Target, a nucleotidyltransferase family protein from Sulfuricurvum sp. (possibly one domain of it): MVATNDILVKLRELKPLLAERYALTRIGLFGSFARNEASESSDIDVVVEMEGKFRSYLEVQDLLEQSLSHKIDLIRLHDHMRPRFKNRILQEALYV

Starting antibody Fv: VH: DVQLQESGPGLVKPSQSLSLTCSVTGYIINDLDHWNWIRQFPGNKLEWMGYITLLGLTHYNPSLKNRVSITRDTSKNQFFLKLNSVTAEDTARYYCTRSRDGITYWGQGTLVTVSA VL: DIVMTQSQKFMSTSVGDRVSITCKASQNIDDDLAWYQQKPGQSPKLLIYSASTRHTGVPDRFTGSGSGTDFTLTINNMKSEDLADYFCQQSYTKTDTFGAGTKLELK

The two are predicted to dock like this:
Amino acid sequence: MVATNDILVKLRELKPLLAERYALTRIGLFGSFARNEASESSDIDVVVEMEGKFRSYLEVQDLLEQSLSHKIDLIRLHDHMRPRFKNRILQEALYV
Amino acid sequence: DVQLQESGPGLVKPSQSLSLTCSVTGYIINDLDHWNWIRQFPGNKLEWMGYITLLGLTHYNPSLKNRVSITRDTSKNQFFLKLNSVTAEDTARYYCTRSRDGITYWGQGTLVTVSA
Amino acid sequence: DIVMTQSQKFMSTSVGDRVSITCKASQNIDDDLAWYQQKPGQSPKLLIYSASTRHTGVPDRFTGSGSGTDFTLTINNMKSEDLADYFCQQSYTKTDTFGAGTKLELK
């Protein structure tokens, strides 16, 4: 099972590339891995702040899945999200 | 100016593999650019085959699943197409392209004929 | 896959005419559409990207319009060098798809 710290190290390594190519401003880990409650079946929940095209979101997801060798649930923060869901993410998130 | 040039055999026998090289000059292959193969059939229909990035991220046209692979050699500034198990229906002009931010640059294309 | 439909395979036109070539996407693609011109023996040449932005060096008689599913390439004051095949292409998803093309002919 991949460790939370290994995920954070990888996200930190990728952040400069994502910022340059996709105008990403923030990236973080949330969900079970951020709470240290992950199991072998847990998906890695990643939150990003980025603007851009739908293709860019799809490409970031693919890049993260390839780099981490895990299924990624990628959430892009935006103003139209349900407030309770957005607040839970922001409270849990471990940003790099 | 970026320039792309396709090379490889112009004739391939059915059931064999088609292998092509794209040589890139005037630009160093970049991690975020998409390096594509696109083919044009007799009758002018265009089909995107897939791309690779320098990070090794690939995506292939689902209609070609399991027959196509795209690889790269950064030391030679080249990327490659391999298409397995070809038939006469794979006869086409094959282009390599670079795309970024909605802009695509095309090579000259190379004709590949699949015939016994 | 997103299907791109160019309903006219051939269009007859004359020098000086205003010509409109259409392209319809099977689903919303925002403005992620490009137009290409291809002359015999040549590779496709980019004319318009992002639905309406002319690529460097493209004459201003070429204009692109539309968003969502319906797109148009317009050639004002058609010239003999504009006789070519024209293709649309979407890049909204990771899989690019092209229209079947529209050939402009004299008449």

Heavy- and light-chain residues carry H: and L:, numbered sequentially along each chain, and target residues have no prefix. The site was a largely helical surface with nonpolar residues (L17, F54, L58, L63) among basic (R21, K53, R55) and acidic ones (E59, D62). The heavy chain lay against L17, R21, E59, D62 and L63, while the light chain covered K53, F54, R55, L58 and D62.

All structures and binding effects here were computed, and would need confirming by experiment. Each mutant was compared with the reference, the best design up to that point.

The first mutant combined H:L55H, H:L57K, H:R100L and L:Y92F. H:L55 had packed against L17 and L63, H:L57 against D62, and H:R100 had grazed R21. L:Y92 had rested on F54 and shared a backbone hydrogen bond with R55. Predicted binding was far weaker. No reliable pose emerged, and no single substitution could be blamed.

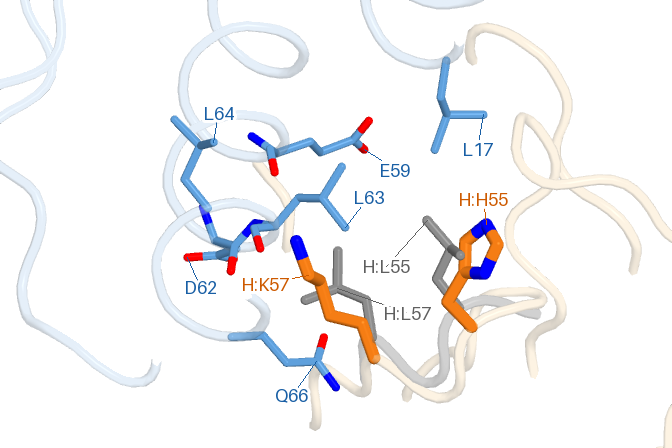
H:L55H and H:L57K overlaid on the earlier pose near L17, D62 and L63, with old side chains gray, new ones orange and target residues blue. The close-ups each come from a single predicted structure, whose polar contacts are dashed; only those that persist from model to model count as bonds in the text.

L:Y92M replaced the CDR-L3 ring that lay on F54 with a flexible side chain. The mutant ranked far worse and could not be placed with confidence. Tyrosine may have both covered F54 and steadied the backbone against R55. Since the earlier phenylalanine mutant had also lost its pose, there was no evidence that a ring alone would suffice.

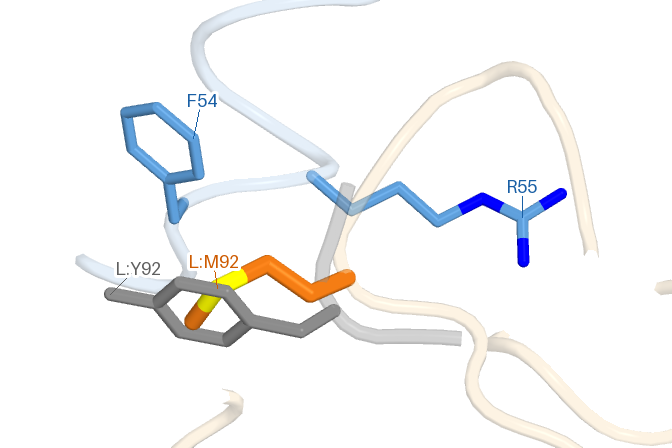
L:Y92M beside F54 and R55.

H:L55I changed the branching of the CDR-H2 leucine that touched L17 and L63. Computed binding stayed about level. Isoleucine kept L63 and met R21 in place of L17, apparently an even trade.

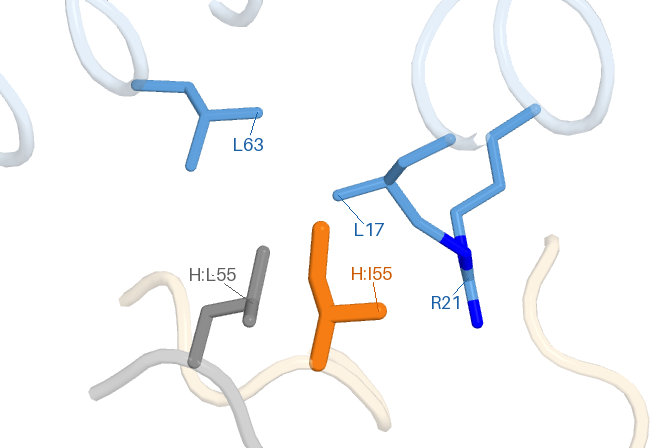
H:L55I with L17, R21 and L63.

H:Y51F, L:S91A, L:K94R and L:D96Y came together. H:Y51 had brushed E59, and L:S91 had brushed R55. L:K94 had packed on L58 and formed a salt bridge with D62, while L:D96 had formed one with R55. This mutant underperformed in silico. The pose shifted, L:R94 kept D62 but left L58, and neither H:F51 nor L:Y96 held a steady contact. L:A91 and L:D32 engaged R55, but its hydrogen bonds to L:Y92 and L:T93 disappeared, as did the one from H:H34 to E59. Removing the acid at L:96 may have unsettled this network, though that change was not isolated.

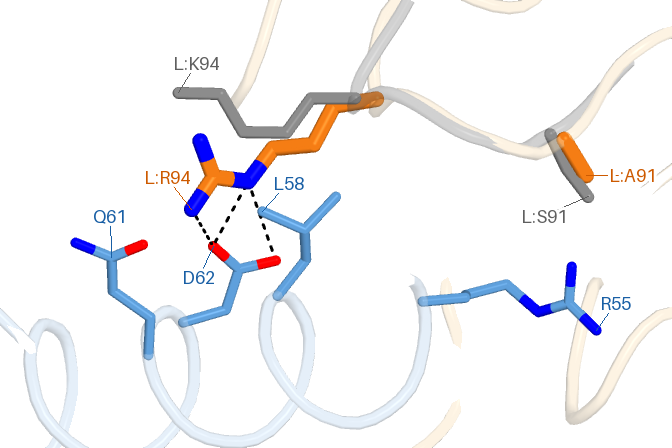
L:K94R and L:S91A near R55, L58 and D62, with the old binder overlaid on the new pose.

L:S91G removed a CDR-L3 side chain that had only skimmed R55. Computed binding went down. The glycine backbone hydrogen-bonded to R55, so the contacts did not explain the drop. Added loop flexibility was one possible cause.

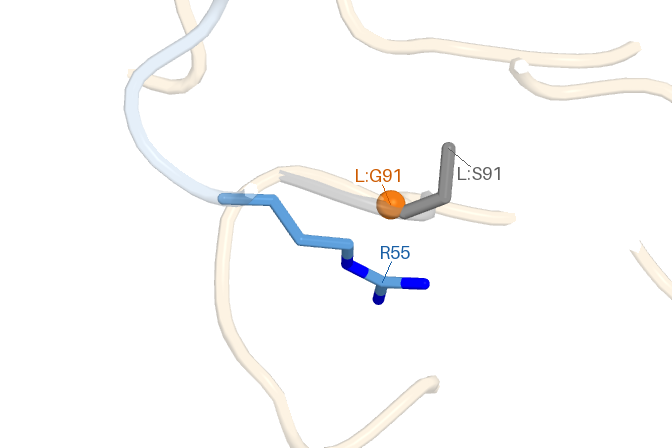
L:S91G next to R55.

L:D96N turned the acid paired with R55 into a neutral amide of similar size. Predicted binding was much weaker, with no dependable pose. Because the shape barely changed, the negative charge was probably what mattered.

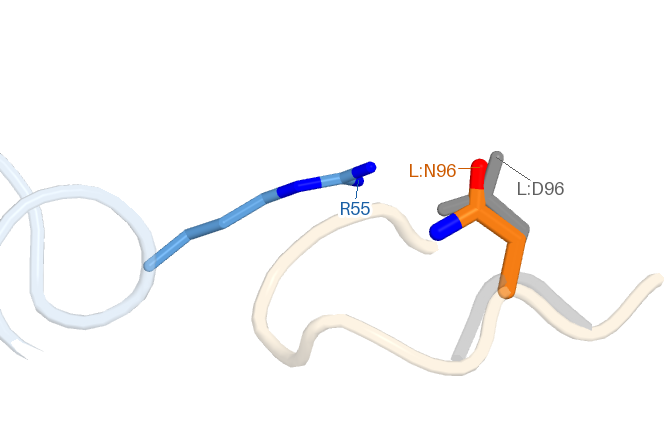
L:D96N overlaid on the earlier pose beside R55.

H:L55Y put a larger, aromatic residue where leucine had contacted L17 and L63. It ranked about the same. Tyrosine kept both partners, reached R21 and hydrogen-bonded to Y22, while H:L57 picked up E59. The extra contacts brought no computed benefit, suggesting that this position contributed little.

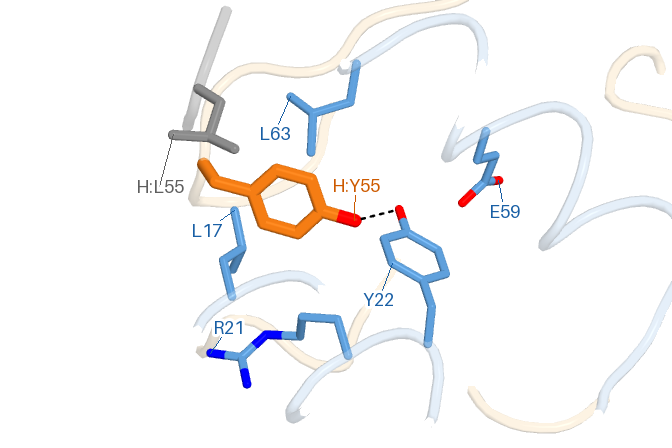
H:L55Y among L17, R21, Y22, E59 and L63.

H:T53F enlarged a CDR-H2 residue that had made no steady contact with the target. The mutant outperformed the starting design in silico and became the reference. The ring packed against R21, Y22 and E59. Nearby, H:L54 gained L17 and L63, and H:L57 gained Q66. Phenylalanine probably filled unused space and helped seat the loop against the helices.

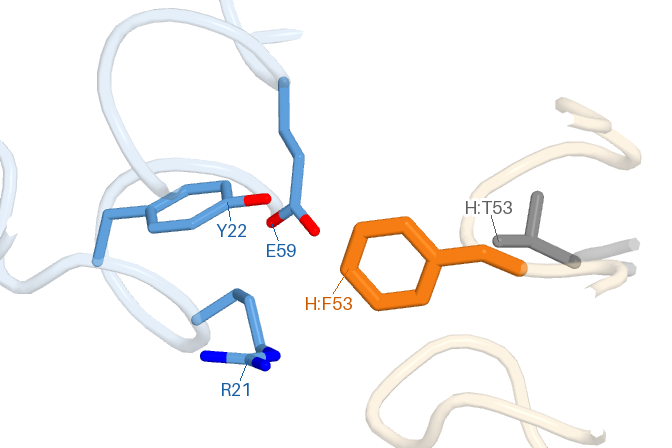
H:T53F with R21, Y22 and E59.

On that background came H:H34D, H:L57Q, L:D32Q and L:K94E. H:H34 had hydrogen-bonded to E59, and H:L57 had lain along D62, L63 and Q66. L:D32 had paired with K53, and L:K94 with D62 while packing on L58 and E59. Predicted binding was essentially unchanged. H:D34 formed salt bridges with R21 and R55 but sat close to E59. L:E94 kept its packing on L58 and E59 but faced the like charge of D62. H:Q57 retained only L63, and L:Q32 merely packed on K53. New attractions may have offset the repulsions and lost contacts.

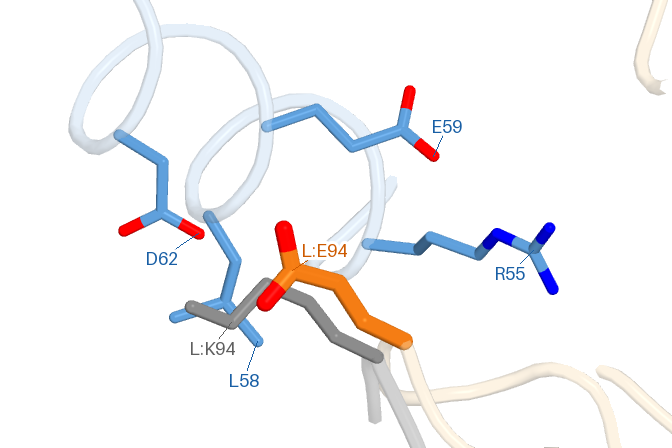
L:K94E near R55, L58, E59 and D62.

Another mutant carried H:R100D, H:G102D, L:D31N and L:D96E. H:R100 had sat near the like-charged R21, and H:G102 had lacked a steady partner. L:D31 and L:D96 had paired with K53 and R55, respectively. The ranking hardly moved. L:E96 preserved the R55 salt bridge, consistent with charge mattering more than length there. H:D100 and L:N31 made no lasting contact, and K53 exchanged L:D31 and L:D32 for H:D102, which may have compensated.

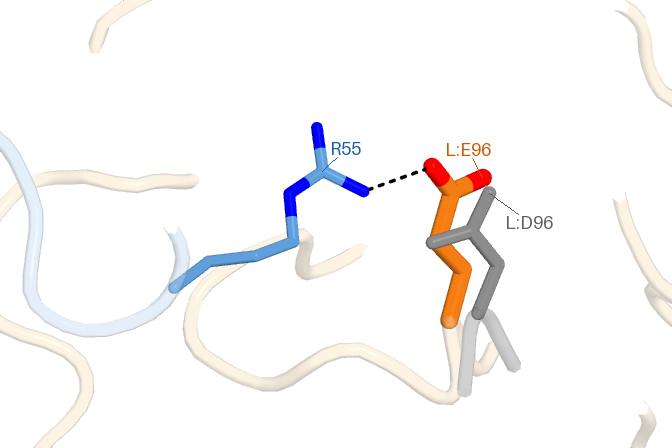
L:D96E beside R55.

H:L32V, H:Y51N, H:L54G and H:L55K were tested as a set. H:L32 had packed on E20 and R21, its backbone hydrogen-bonding to R21. H:Y51 had grazed R55 and E59, and both CDR-H2 leucines had covered L17 and L63. Computed binding held roughly steady. H:V32 kept the old contacts, but the other new residues scarcely reached the target, and H:F53 left R21 and Y22. A hydrogen bond from H:H59 to D62 and a salt bridge from H:R100 to E20 appeared, perhaps making up for the lost packing.

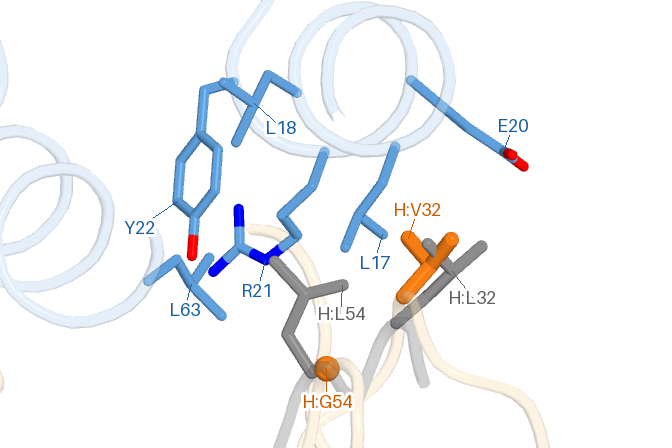
H:L32V and H:L54G near L17, E20, R21, Y22 and L63.

H:L55G deleted the side chain lying on L17 and L63. The mutant performed much like the reference in silico. Glycine made no steady contact, H:F53 lost R21 and Y22, H:L54 took up Y22, and the L:S91 backbone bonded to R55. With H:L54 already serving the same nonpolar patch, the side chain at H:55 seemed dispensable.

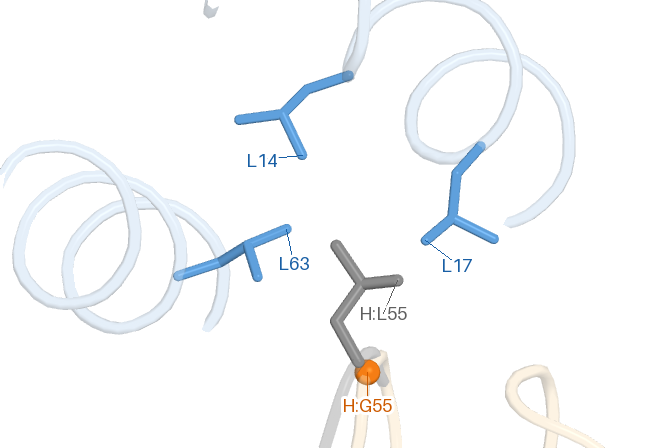
H:L55G with L14, L17 and L63.

H:L55V and H:L57V shortened the leucines along L17, D62, L63 and Q66. They came with L:S91W, at the edge of R55, and L:K94Q, at the lysine paired with D62. There was no clear change in rank. H:V55 made only glancing contact, while H:V57 kept L63 and Q66. L:W91 packed on K53 and bonded to R55 through its backbone. L:Q94 still packed on L58 and E59 and hydrogen-bonded to D62, so a positive charge appeared optional in this combination.

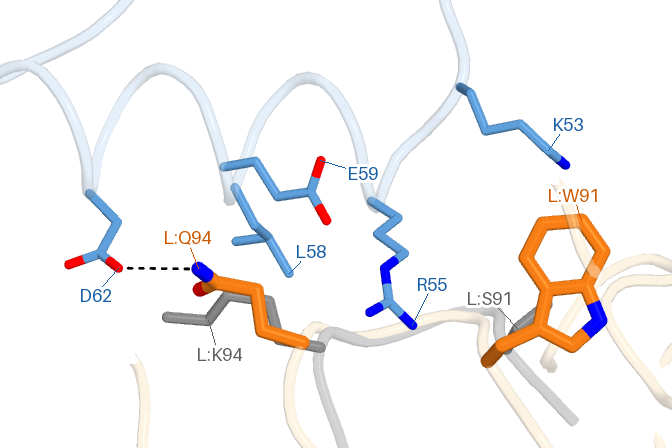
L:K94Q and L:S91W with K53, R55, L58, E59 and D62.

L:D31P removed a CDR-L1 acid that had formed a salt bridge with K53. Predicted binding remained similar. Proline found no steady partner, and L:D32 lost its bridge to K53 too. These ion pairs were probably worth little, as is common where water competes for the charges.

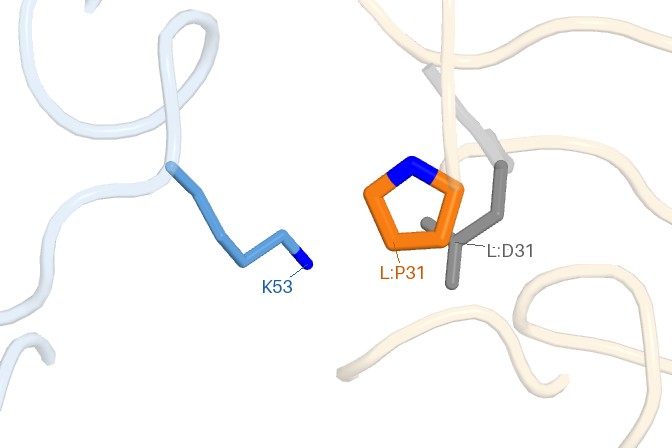
L:D31P near K53.

H:H59Y altered a CDR-H2 histidine with no steady target contact in the reference. Computed binding went up, and this mutant became the new reference. Tyrosine packed on E59 and D62 and hydrogen-bonded to D62 and the backbone of L58. The backbones of L:S91 and L:T95 engaged R55, and H:L54 reached Y22, although H:F53 left R21 and Y22 and L:K94 left E59. The longer ring and its hydroxyl likely spanned a gap that histidine had not reliably closed.

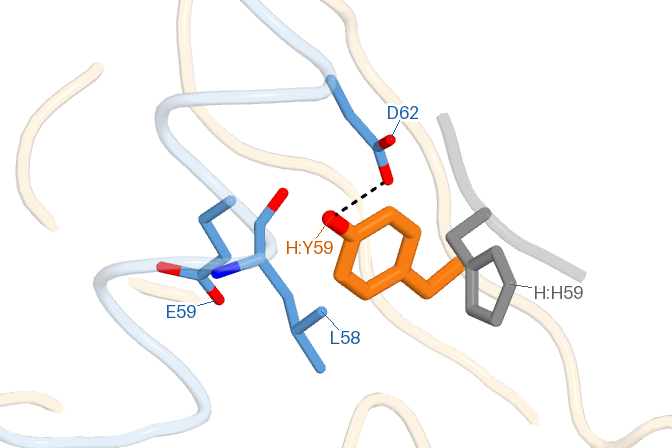
H:H59Y with L58, E59 and D62.

L:K94R was then tried alone, at the lysine that packed on L58 and paired with D62. It ranked worse. Arginine kept both interactions, leaving no obvious explanation in the contacts. Its bulkier tip may have fitted less well, in keeping with the earlier arginine mutant and the tolerance of glutamine and glutamate in other combinations.

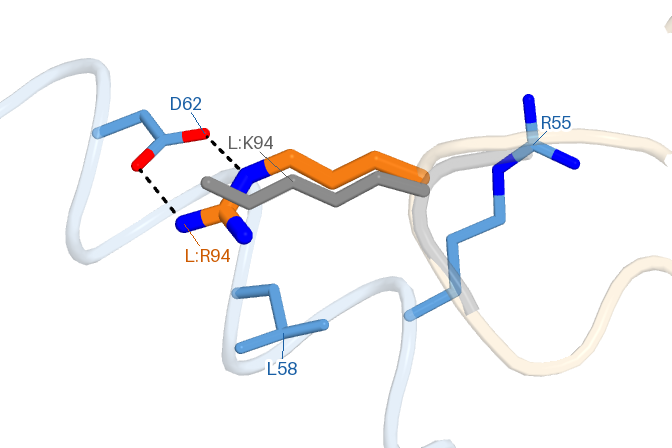
L:K94R near R55, L58 and D62.

H:D31L, H:R100L, L:T93N and L:D96E were introduced together. H:D31 had just touched L17, and H:R100 had grazed E20. L:T93 had packed on F54 with a backbone hydrogen bond to R55, and L:D96 had paired with R55. Predicted binding was stronger, and all four were kept. H:L100 packed on R21, and L:E96 added packing to its R55 salt bridge, while H:L31 and L:N93 behaved like their predecessors. H:Y51 also settled on R55, and the H:L55 backbone bonded to Q66. Closer packing around the target's arginines may have helped, but no substitution could be credited alone. Indeed, H:R100L had been in a mutant that ranked far worse, and L:D96E in one that stayed level.

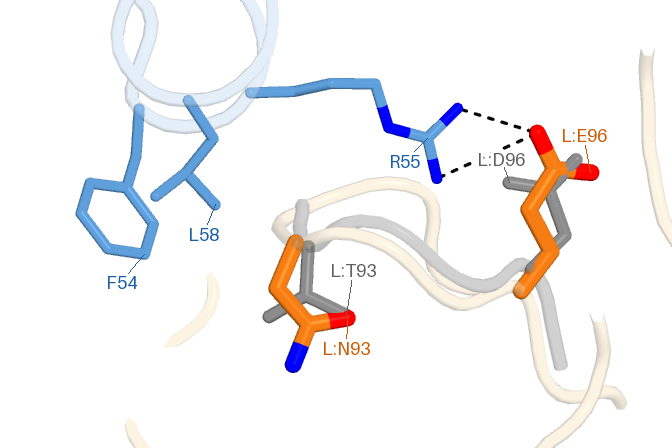
L:T93N and L:D96E with F54, R55 and L58.

That mutant was the best overall. It carried H:D31L, H:T53F, H:H59Y, H:R100L, L:T93N and L:D96E, had a confidently predicted interface, and ranked far better than the start.

Final design: VH: DVQLQESGPGLVKPSQSLSLTCSVTGYIINLLDHWNWIRQFPGNKLEWMGYIFLLGLTYYNPSLKNRVSITRDTSKNQFFLKLNSVTAEDTARYYCTRSLDGITYWGQGTLVTVSA VL: DIVMTQSQKFMSTSVGDRVSITCKASQNIDDDLAWYQQKPGQSPKLLIYSASTRHTGVPDRFTGSGSGTDFTLTINNMKSEDLADYFCQQSYNKTETFGAGTKLELK

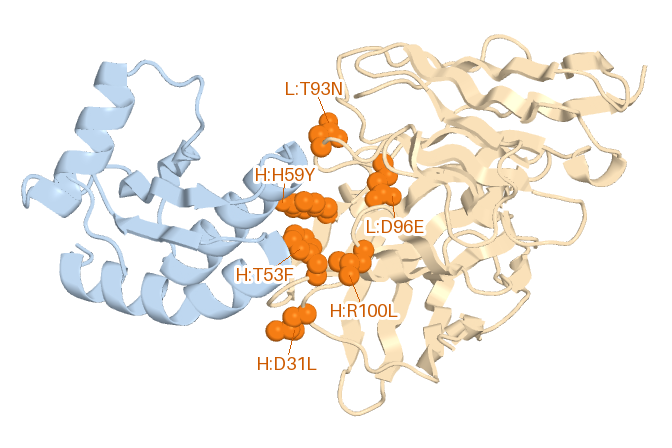
The final complex, with the target pale blue, the binder pale orange and side chains that differ from the start as orange spheres.

For this target, the predictions favored a CDR-L3 built around F54 and R55: tyrosine at L:92, aspartate or glutamate at L:96, and backbone hydrogen bonds to R55 from the residues around them. In CDR-H2 they favored aromatic side chains against the helix carrying E59 and D62, with phenylalanine at H:53 and tyrosine at H:59 each improving the rank alone. The best design also held R21 with H:L32, H:L100 and the acid H:D101, and covered L17, Y22 and L63 with H:L54, though the need for these residues was not established.

H:55 accepted side chains from glycine to tyrosine, and the light-chain salt bridges to K53 appeared expendable. The substitutions the predictions argued against were a neutral residue at L:96, methionine at L:92, glycine at L:91 and arginine at L:94.